Mutating a nanobody against Streptomyces hemopexin

The target was hemopexin from Streptomyces, possibly a single domain of it: MTTQDFTHDIDTILCVGNGYWIFKGDKCLKTNMAGDKLMVDEIDITASGAWPALAGTRFARDLDGIAFSNESGYYWFLKAGSCIATSGDGNQIVSSERKIAGGGGWPALDR

Starting nanobody, numbered sequentially along the chain: QVQLQESGGGLVQAGGSLRLSCAASGTPLSIRDVGWYRQAPGKEREFVATIYFAGGTDYADSVKGRFTISRDNAKNTVYLQMNSLKPEDTAVYYCAVSSVKTGEILYWGQGTQVTVSS

A model of the two together, with the target as the first chain:
């Protein structure tokens, strides 16, 4: 059983649908929109029901950012200068790891 | 293909109890949020209770303290224990499976009738 202190040094946060996902280390949790109730208690980022497709990648912990694309339904994960994407159910990699700049990850940032 | 089947509805006198079941096939409920909703004749479908993927629960104010939602992952089934039933609890009760990540309802059951006589 592993616990993180989510009261400081949170890695990243994502507002999606009906709540907030909060990430720290290899763990995440979900709160409601009011922030006063846990909808998902602390679990591994790669746990079944979360994002198991990230298992074995460096994106399974210490994320710099996360976004959800309403257009594709994909989750995008950022770490260092790289990104990766999963399907909406978190079970499949839909874009393999690539550089954010110069590798097709986020072309507007290429300059 | 995902199917949700409610059961356990029926006729009961006010003050009585019923236990509803929602059995799922085609998706493991252990990785889903599952909720109960109800719709009385002439009214909009309303939220009753939810059990979240990781075990937390939430209830509509009108049922707090009387209804209890629970999950049996081995049977892939969610239950709604309804105690101290009132005539205003009369409705068709639906289970619904939601995305843990977004809260979007993905699947609805067919419904089971609960009738509470005075």
């Amino acid at each position: 059983m592993t616990t993180q202190d989510f009261t400081h040094d949170i890695d990243t946060i994502l507002c999606v649908g009906n709540g907030y996902w909060i990430f720290k280390g290899d763990k995440c949790l979900k709160t409601n929109m009011a922030g006063d109730k846990l909808m998902v208690d602390e679990i591994d980022i790669t746990a079944s029901g979360a994002w198991p497709a990230l298992a074995g990648t460096r994106f399974a912990r210490d994320l710099d950012g996360i976004a959800f694309s309403n257009e594709s339904g994909y989750y995008w994960f950022l770490k260092a200068g790289s990104c990766i994407a999963t399907s909406g159910d978190g079970n499949q990699i839909v874009s393999s790891e690539r550089k954010i700049a110069g590798g097709g990850g986020w072309p507007a940032l290429d300059r | 293909q995902v199917q949700l089947q409610e059961s356990g509805g029926g006729l009961v006198q006010a003050g009585g109890s019923l236990r509803l079941s929602c059995a799922a096939s085609g998706t493991p409920l252990s990785i889903r949020d599952v909720g109960w909703y109800r719709q009385a004749p002439g009214k909009e479908r309303e939220f009753v209770a939810t059990i979240y993927f990781a075990g937390g629960t939430d209830y509509a104010d009108s049922v707090k303290g009387r209804f209890t939602i629970s999950r049996d992952n081995a049977k892939n089934t969610v239950y709604l224990q309804m105690n101290s039933l009132k005539p205003e609890d009369t409705a068709v009760y639906y289970c619904a499976v939601s995305s843990v990540k977004t809260g979007e309802i993905l699947y609805w059951g067919q419904g089971t009738q609960v009738t509470v006589s005075s």

All structures and all effects on binding described here were computed, not measured.

The first mutant, D58F in the nanobody's CDR2, was predicted to impair binding. D58 had formed a salt bridge with target K37, and with phenylalanine there the complex could not be modelled reliably. Removing the negative charge that paired with the lysine was a likely cause. The starting design remained the running best.

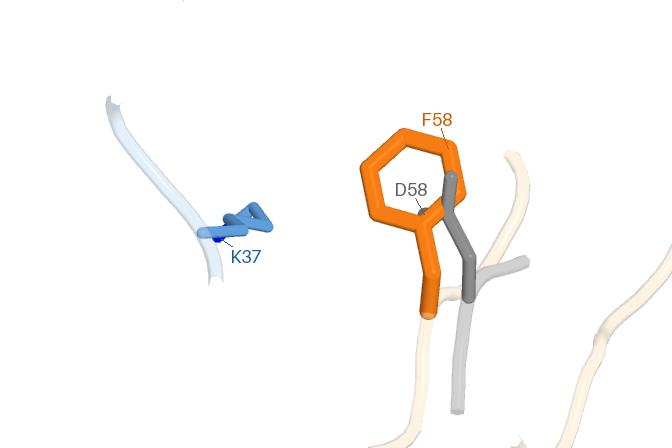
D58F beside target K37, with the old side chain in gray, the new one in orange and the target in blue. Throughout, dashed lines are the polar contacts of just the one model drawn; only those that persist from model to model count as bonds in the text.

G56I, also in CDR2, was predicted to be helpful. The glycine had made no consistent contact, whereas isoleucine lay against target L38, M39, V40 and D41. Much of that loop is hydrophobic, so the gain probably came from covering nonpolar surface that glycine, lacking a side chain, had left open. This mutant became the running best.

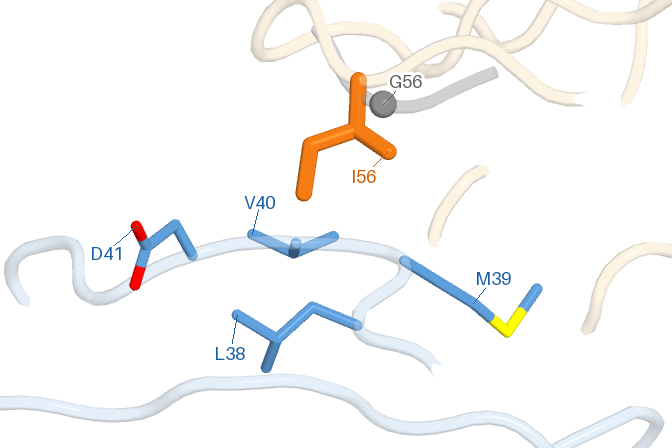
G56I with target L38, M39, V40 and D41.

In CDR1, I31L was predicted to be harmless, with no real gain. Isoleucine had touched target S48 and G49, and leucine kept only S48. The contact from this position to G49 therefore seemed to matter little. The mutation was not kept.

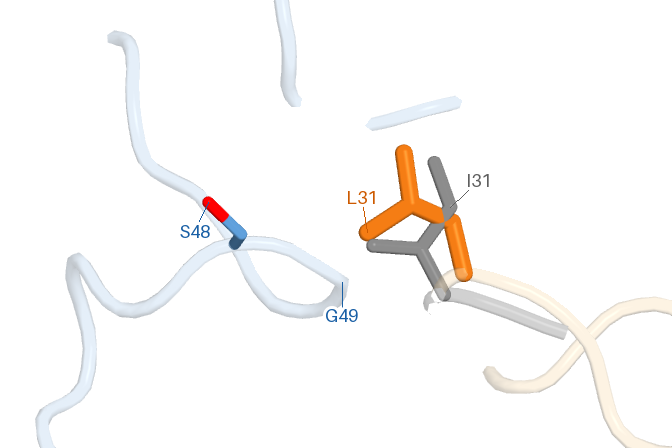
I31L with target S48 and G49.

Combining I31L with R32Y in CDR1 and V100S in CDR3 was predicted to improve binding greatly. L31 again rested on target S48, and neither residue at binder position 32 engaged the target consistently. S100 preserved the valine's backbone hydrogen bond to target K30 and added a bond from its hydroxyl to the backbone of target G49. Binder F53 also gained contact with target W21. A small polar residue at 100 may have satisfied the target backbone while making room for the aromatic rings to meet. I31L had done little alone, but the shares of R32Y and V100S could not be separated. All three mutations entered the running best.

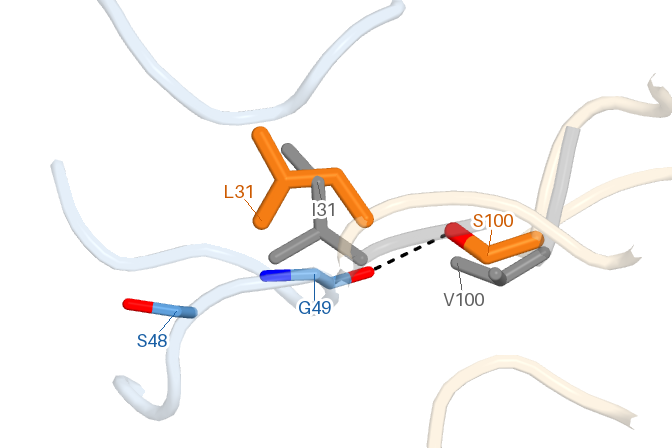
V100S and I31L with target S48 and G49.

L31N left predicted binding essentially unchanged. Where leucine had simply leaned on target S48, asparagine hydrogen-bonded to it and to the backbone of target G49, against which it also packed. Polar groups give up bonds to water when they pair, which may be why the new bonds brought no net benefit. The running best kept L31.

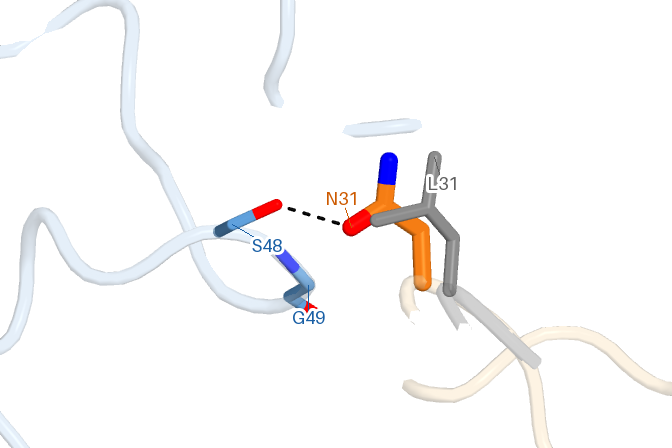
L31N with target S48 and G49.

The CDR3 pair S100R and G103Y was predicted to be very harmful. S100 had been hydrogen-bonded to target K30 and G49, while G103 had only grazed target N18 and K30. The mutant had no trustworthy bound structure. Both mutations put bulky side chains where small residues had approached the target, so crowding was plausible, though either could have been responsible. Neither was kept.

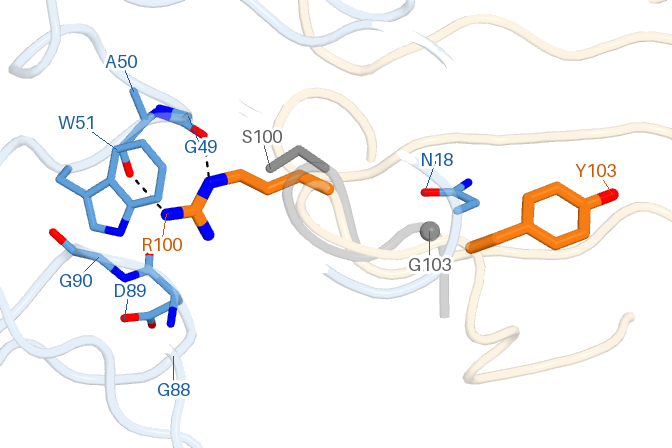
S100R and G103Y with target N18, G49 to W51, and G88 to G90.

I56V with G103T was predicted to impair binding severely. The shorter valine reached only target M39, giving up L38, V40 and D41. T103 pressed against target N18, and neighbouring binder T102 lost its backbone hydrogen bond to that residue while picking up contact with target F68. Thinner hydrophobic coverage in CDR2 and a disturbed CDR3 backbone could each have contributed. The running best stood.

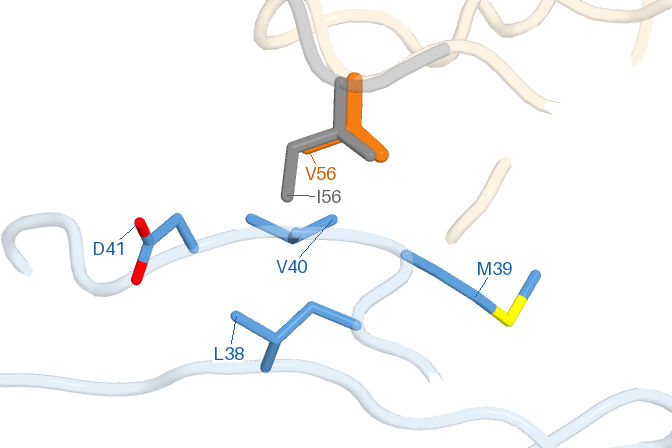
I56V with target L38, M39, V40 and D41.

The mutant carrying I56F and T102S was predicted to be very harmful to binding. Beforehand, I56 had covered target L38 to D41, and T102 had touched target V16 while pairing its backbone with that of target N18. No dependable placement emerged afterwards. The rigid ring may have fitted the loop poorly, or serine may have been too small to maintain the V16 contact. Both mutations were dropped.

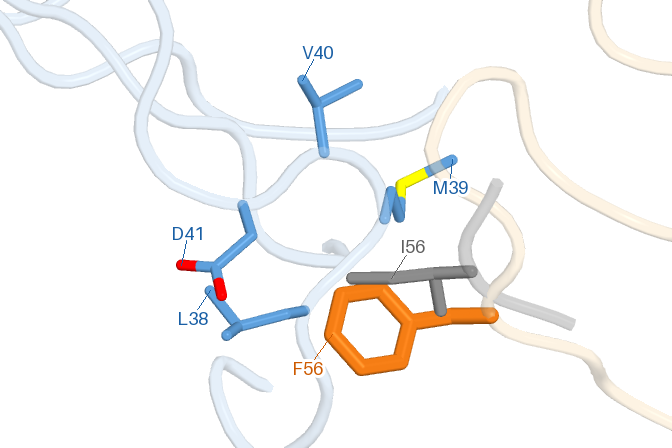
I56F with target L38, M39, V40 and D41.

At the same positions, I56L and T102N were predicted to improve binding. Leucine covered target L38 to D41 as isoleucine had, and asparagine retained both the contact with target V16 and the backbone pairing with target N18. The unchanged contacts did not explain the gain or show which mutation supplied it. Both were carried into the running best.

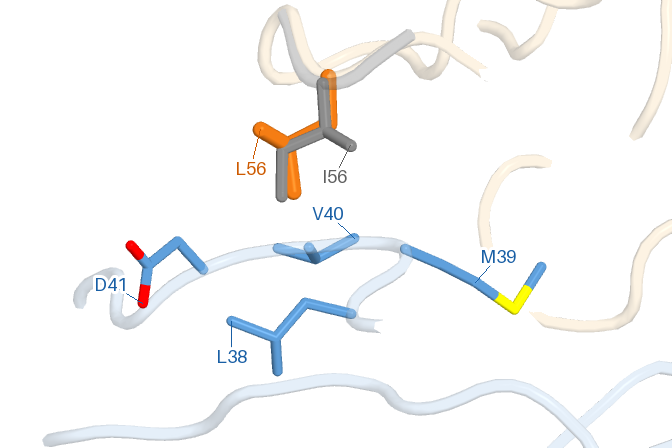
I56L with target L38, M39, V40 and D41.

Together, L31V, A54P and D58N were predicted to impair binding sharply. Binder residue 31 shifted from target S48 to G49, and proline at 54 brushed target V40 as lightly as alanine had. N58 offered target K37 a neutral hydrogen bond in place of the salt bridge. The effects spread to unmutated binder residues: F53 left target W21 and V40 and met S48, and S100 lost its bond to target G49. The lost charge pair and this rearrangement were both plausible causes, and all three mutations were discarded.

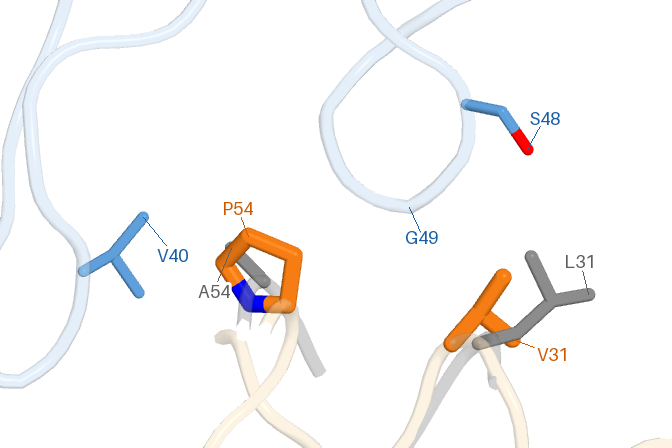
L31V and A54P with target V40, S48 and G49.

On its own, L56Y was predicted to be very harmful. Of the target stretch from L38 to D41, tyrosine touched only L38. Binder L31 came away from target S48 and binder F53 from target W21. Binder K101 gained packing against target D89, and framework K64 moved away from the like-charged target K37, but these changes evidently did not compensate. The large ring seemed to fit poorly enough to shift other parts of the interface. Leucine stayed.

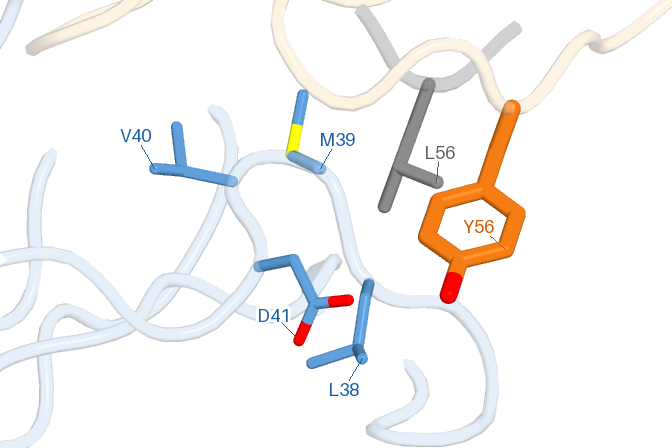
L56Y with target L38, M39, V40 and D41.

P28T in CDR1, paired with the reversion S100V, was predicted to impair binding greatly. Binder position 28 had no lasting contact before or after. Valine kept the backbone bond to target K30 but had no hydroxyl for target G49, and it settled against target W21. Meanwhile binder F53 lost target W21 and I43, and binder L31 lost target S48. This suggested that valine competed with F53 for the tryptophan, although an effect of losing the proline on CDR1's shape could not be excluded. Neither mutation was retained.

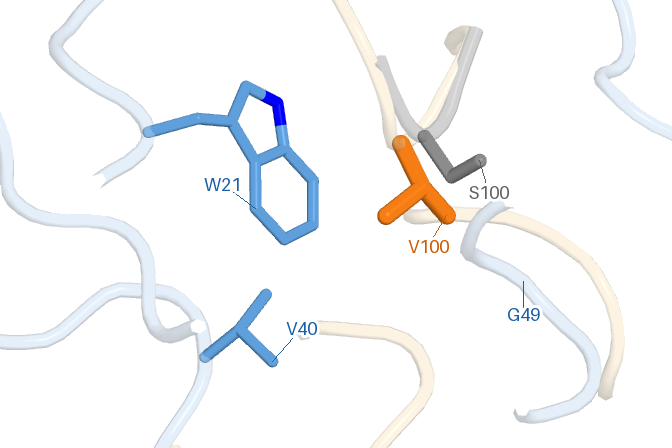
S100V with target W21, V40 and G49.

F53L with K101R was predicted to be highly harmful. F53 had sat among target W21, V40, I43 and G49. K101 had bonded through its backbone to target W21 and K30, laid its side chain along target A50, W51 and Y75, and hydrogen-bonded to the target backbone at G49, A50 and D89. The mutant's position on the target was too uncertain to interpret. Arginine's broad, flat head might not fit a site that suited lysine's compact amine, and leucine might cover less than the phenyl ring. The running best was unchanged.

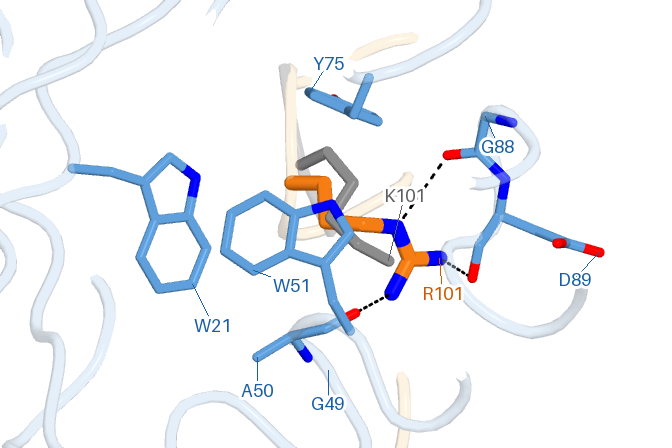
K101R with target W21, G49, A50, W51, Y75, G88 and D89.

The single CDR2 mutation A54S was predicted to impair binding. Alanine had only skimmed target V40, whereas serine packed against it and hydrogen-bonded to the backbone of target M39. These added contacts did not account for the loss, though the cost of partly burying a hydroxyl beside a hydrophobic residue was one possibility. A54 was retained.

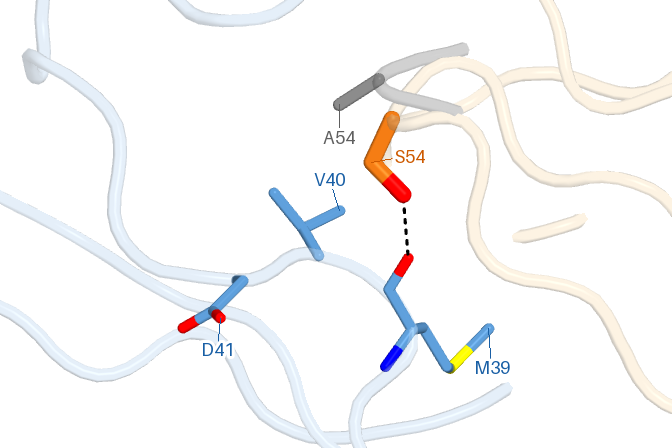
A54S with target M39, V40 and D41.

When S100V was combined with K101P, binding was predicted to be severely impaired. No reliable complex was obtained. Valine lacks the hydroxyl that had bonded to target G49. Proline has neither a backbone NH to donate nor a long amine-tipped chain to reach target G49, A50 and D89, and it could also have bent CDR3. The two effects could not be told apart, and the mutant was set aside.

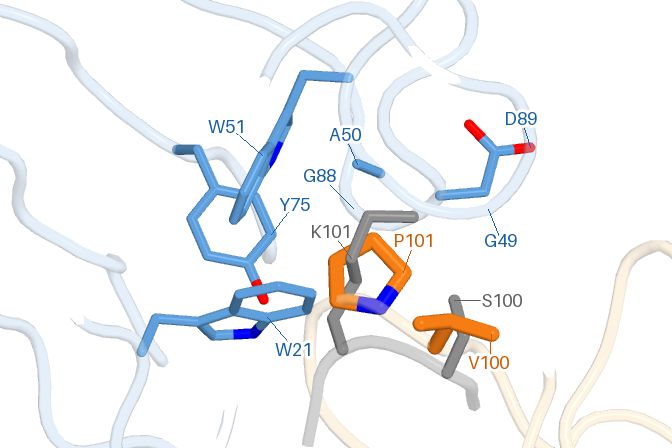
K101P and S100V with target W21, G49, A50, W51, Y75, G88 and D89.

The triple mutant F53I, L56Y and S100A was predicted to be very harmful to binding. I53 made only glancing contact with target M39, having left the site around target W21. Y56 lay on target K37 instead of L38 to D41, and A100 kept the backbone bond to target K30 without the bond to G49. Binder A54 now met target L38 and M39, pairing backbones with the latter, while binder D58 and K64 both parted from target K37. CDR2 appeared to have slid along the target loop, sacrificing its salt bridge and much of its earlier packing. None of the mutations was kept.

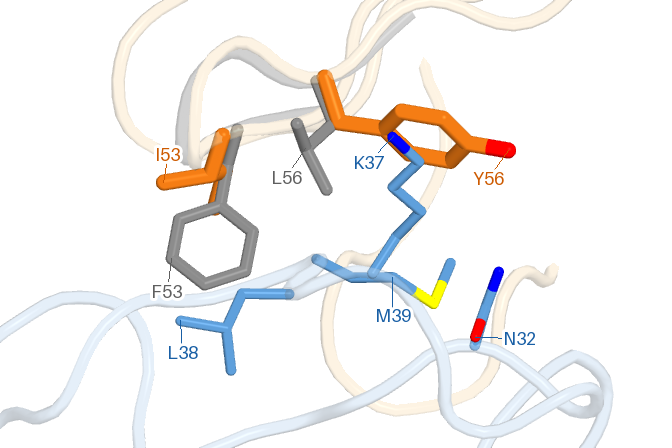
L56Y and F53I with target N32, K37, L38 and M39, the old binder laid onto the new pose.

L31N together with G103Q was predicted to impair binding strongly. N31 hydrogen-bonded to target S48 and touched G49. Q103 packed against target N18 and M39 and hydrogen-bonded to target K30, where glycine had made only faint contact. The contacts alone gave no reason for the loss. Because L31N had been harmless in an earlier background, G103Q was the likelier cause, perhaps because the loop needed glycine's small size or backbone freedom. The running best kept L31 and G103.

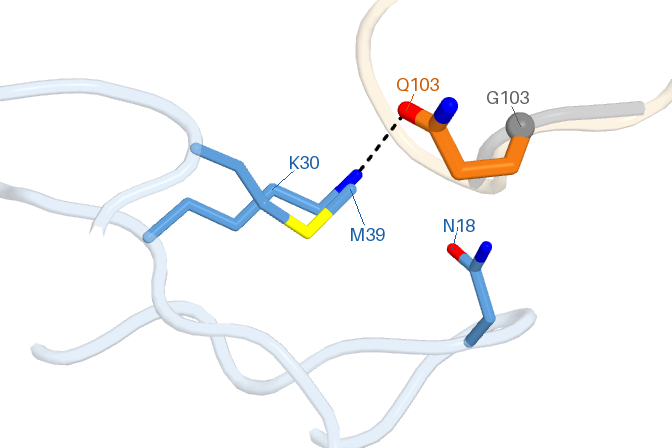
G103Q with target N18, K30 and M39.

Y52S, K101S and N102D were jointly predicted to be very harmful, and no credible binding arrangement was found. Serine was probably too short to replace either Y52 against target M39 or K101 alongside target W51 and Y75. Aspartate added a negative charge at a position that had touched the nonpolar target V16. Any of these could have contributed, and none was carried forward.

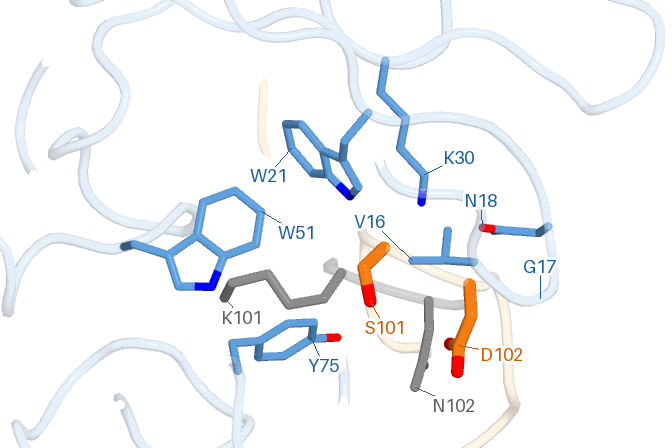
K101S and N102D with target V16, G17, N18, W21, K30, W51 and Y75, the mutant laid onto the earlier design's pose.

With L31H, S100G and N102F, binding was predicted to be greatly impaired. The replaced residues had contacted target S48, bonded to target K30 and G49, and engaged target V16 and N18, respectively. The mutant could not be placed with any certainty. Glycine removed a hydroxyl and may have loosened CDR3, and phenylalanine may have been too large beside V16, while the histidine's part was unknown. The running best stayed as it was.

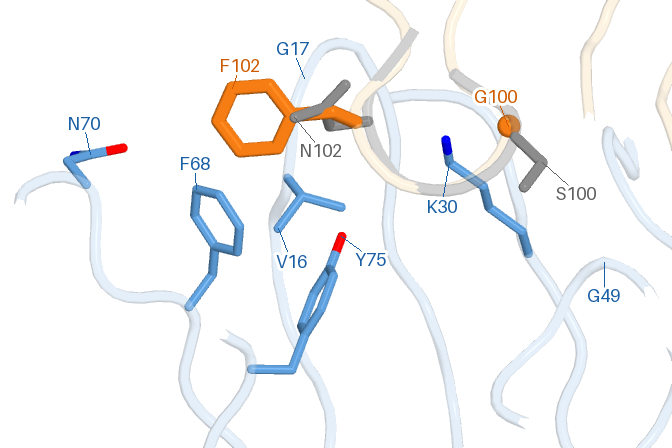
N102F and S100G with target V16, G17, K30, G49, F68, N70 and Y75.

The best design overall carried I31L, R32Y, G56L, V100S and T102N relative to the start. It was predicted to bind far better than the starting nanobody, and its interface was modelled with confidence.

Final sequence: QVQLQESGGGLVQAGGSLRLSCAASGTPLSLYDVGWYRQAPGKEREFVATIYFAGLTDYADSVKGRFTISRDNAKNTVYLQMNSLKPEDTAVYYCAVSSSKNGEILYWGQGTQVTVSS

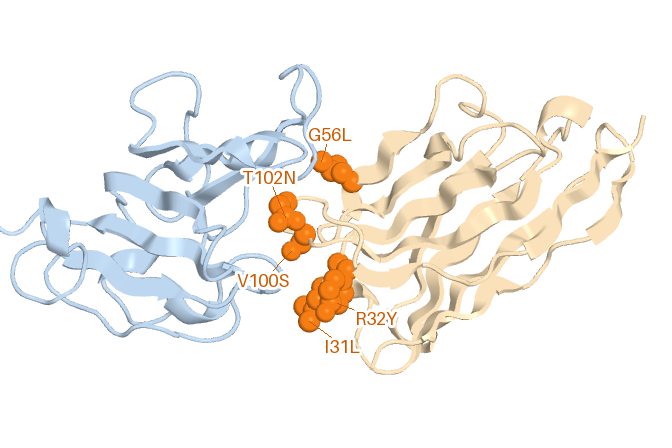
The whole final complex, with the target in pale blue, the binder in pale orange and the side chains that differ from the start as orange spheres.

Against this target, the predictions favored a CDR3 built around lysine at binder position 101, lying along target W51 and Y75 and bonding to the target backbone. Every mutant that replaced it lost a reliable bound structure, although each carried other mutations too. Beside it, the best combination had serine at 100 to bond to target G49, asparagine at 102 against target V16 and N18, and glycine at 103. Mutants with anything larger than serine at 100 or glycine at 103 fared much worse, again always as part of a combination.

In CDR2, the predictions favored hydrophobic coverage with a charge pair at its edge: binder Y52 on target M39, binder F53 among target W21, V40 and I43, leucine or isoleucine at binder 56 across target L38 to D41, and binder D58 opposite target K37. They argued against leaving position 56 as glycine or giving it an aromatic ring, against serine in place of alanine at 54, and against removing the charge at 58. Binder position 31 in CDR1 was more tolerant, accepting isoleucine, leucine or asparagine. Extra hydrogen bonds did not by themselves improve predicted binding, and the favored designs added contact while preserving the CDR2 packing and the CDR3 backbone bonds.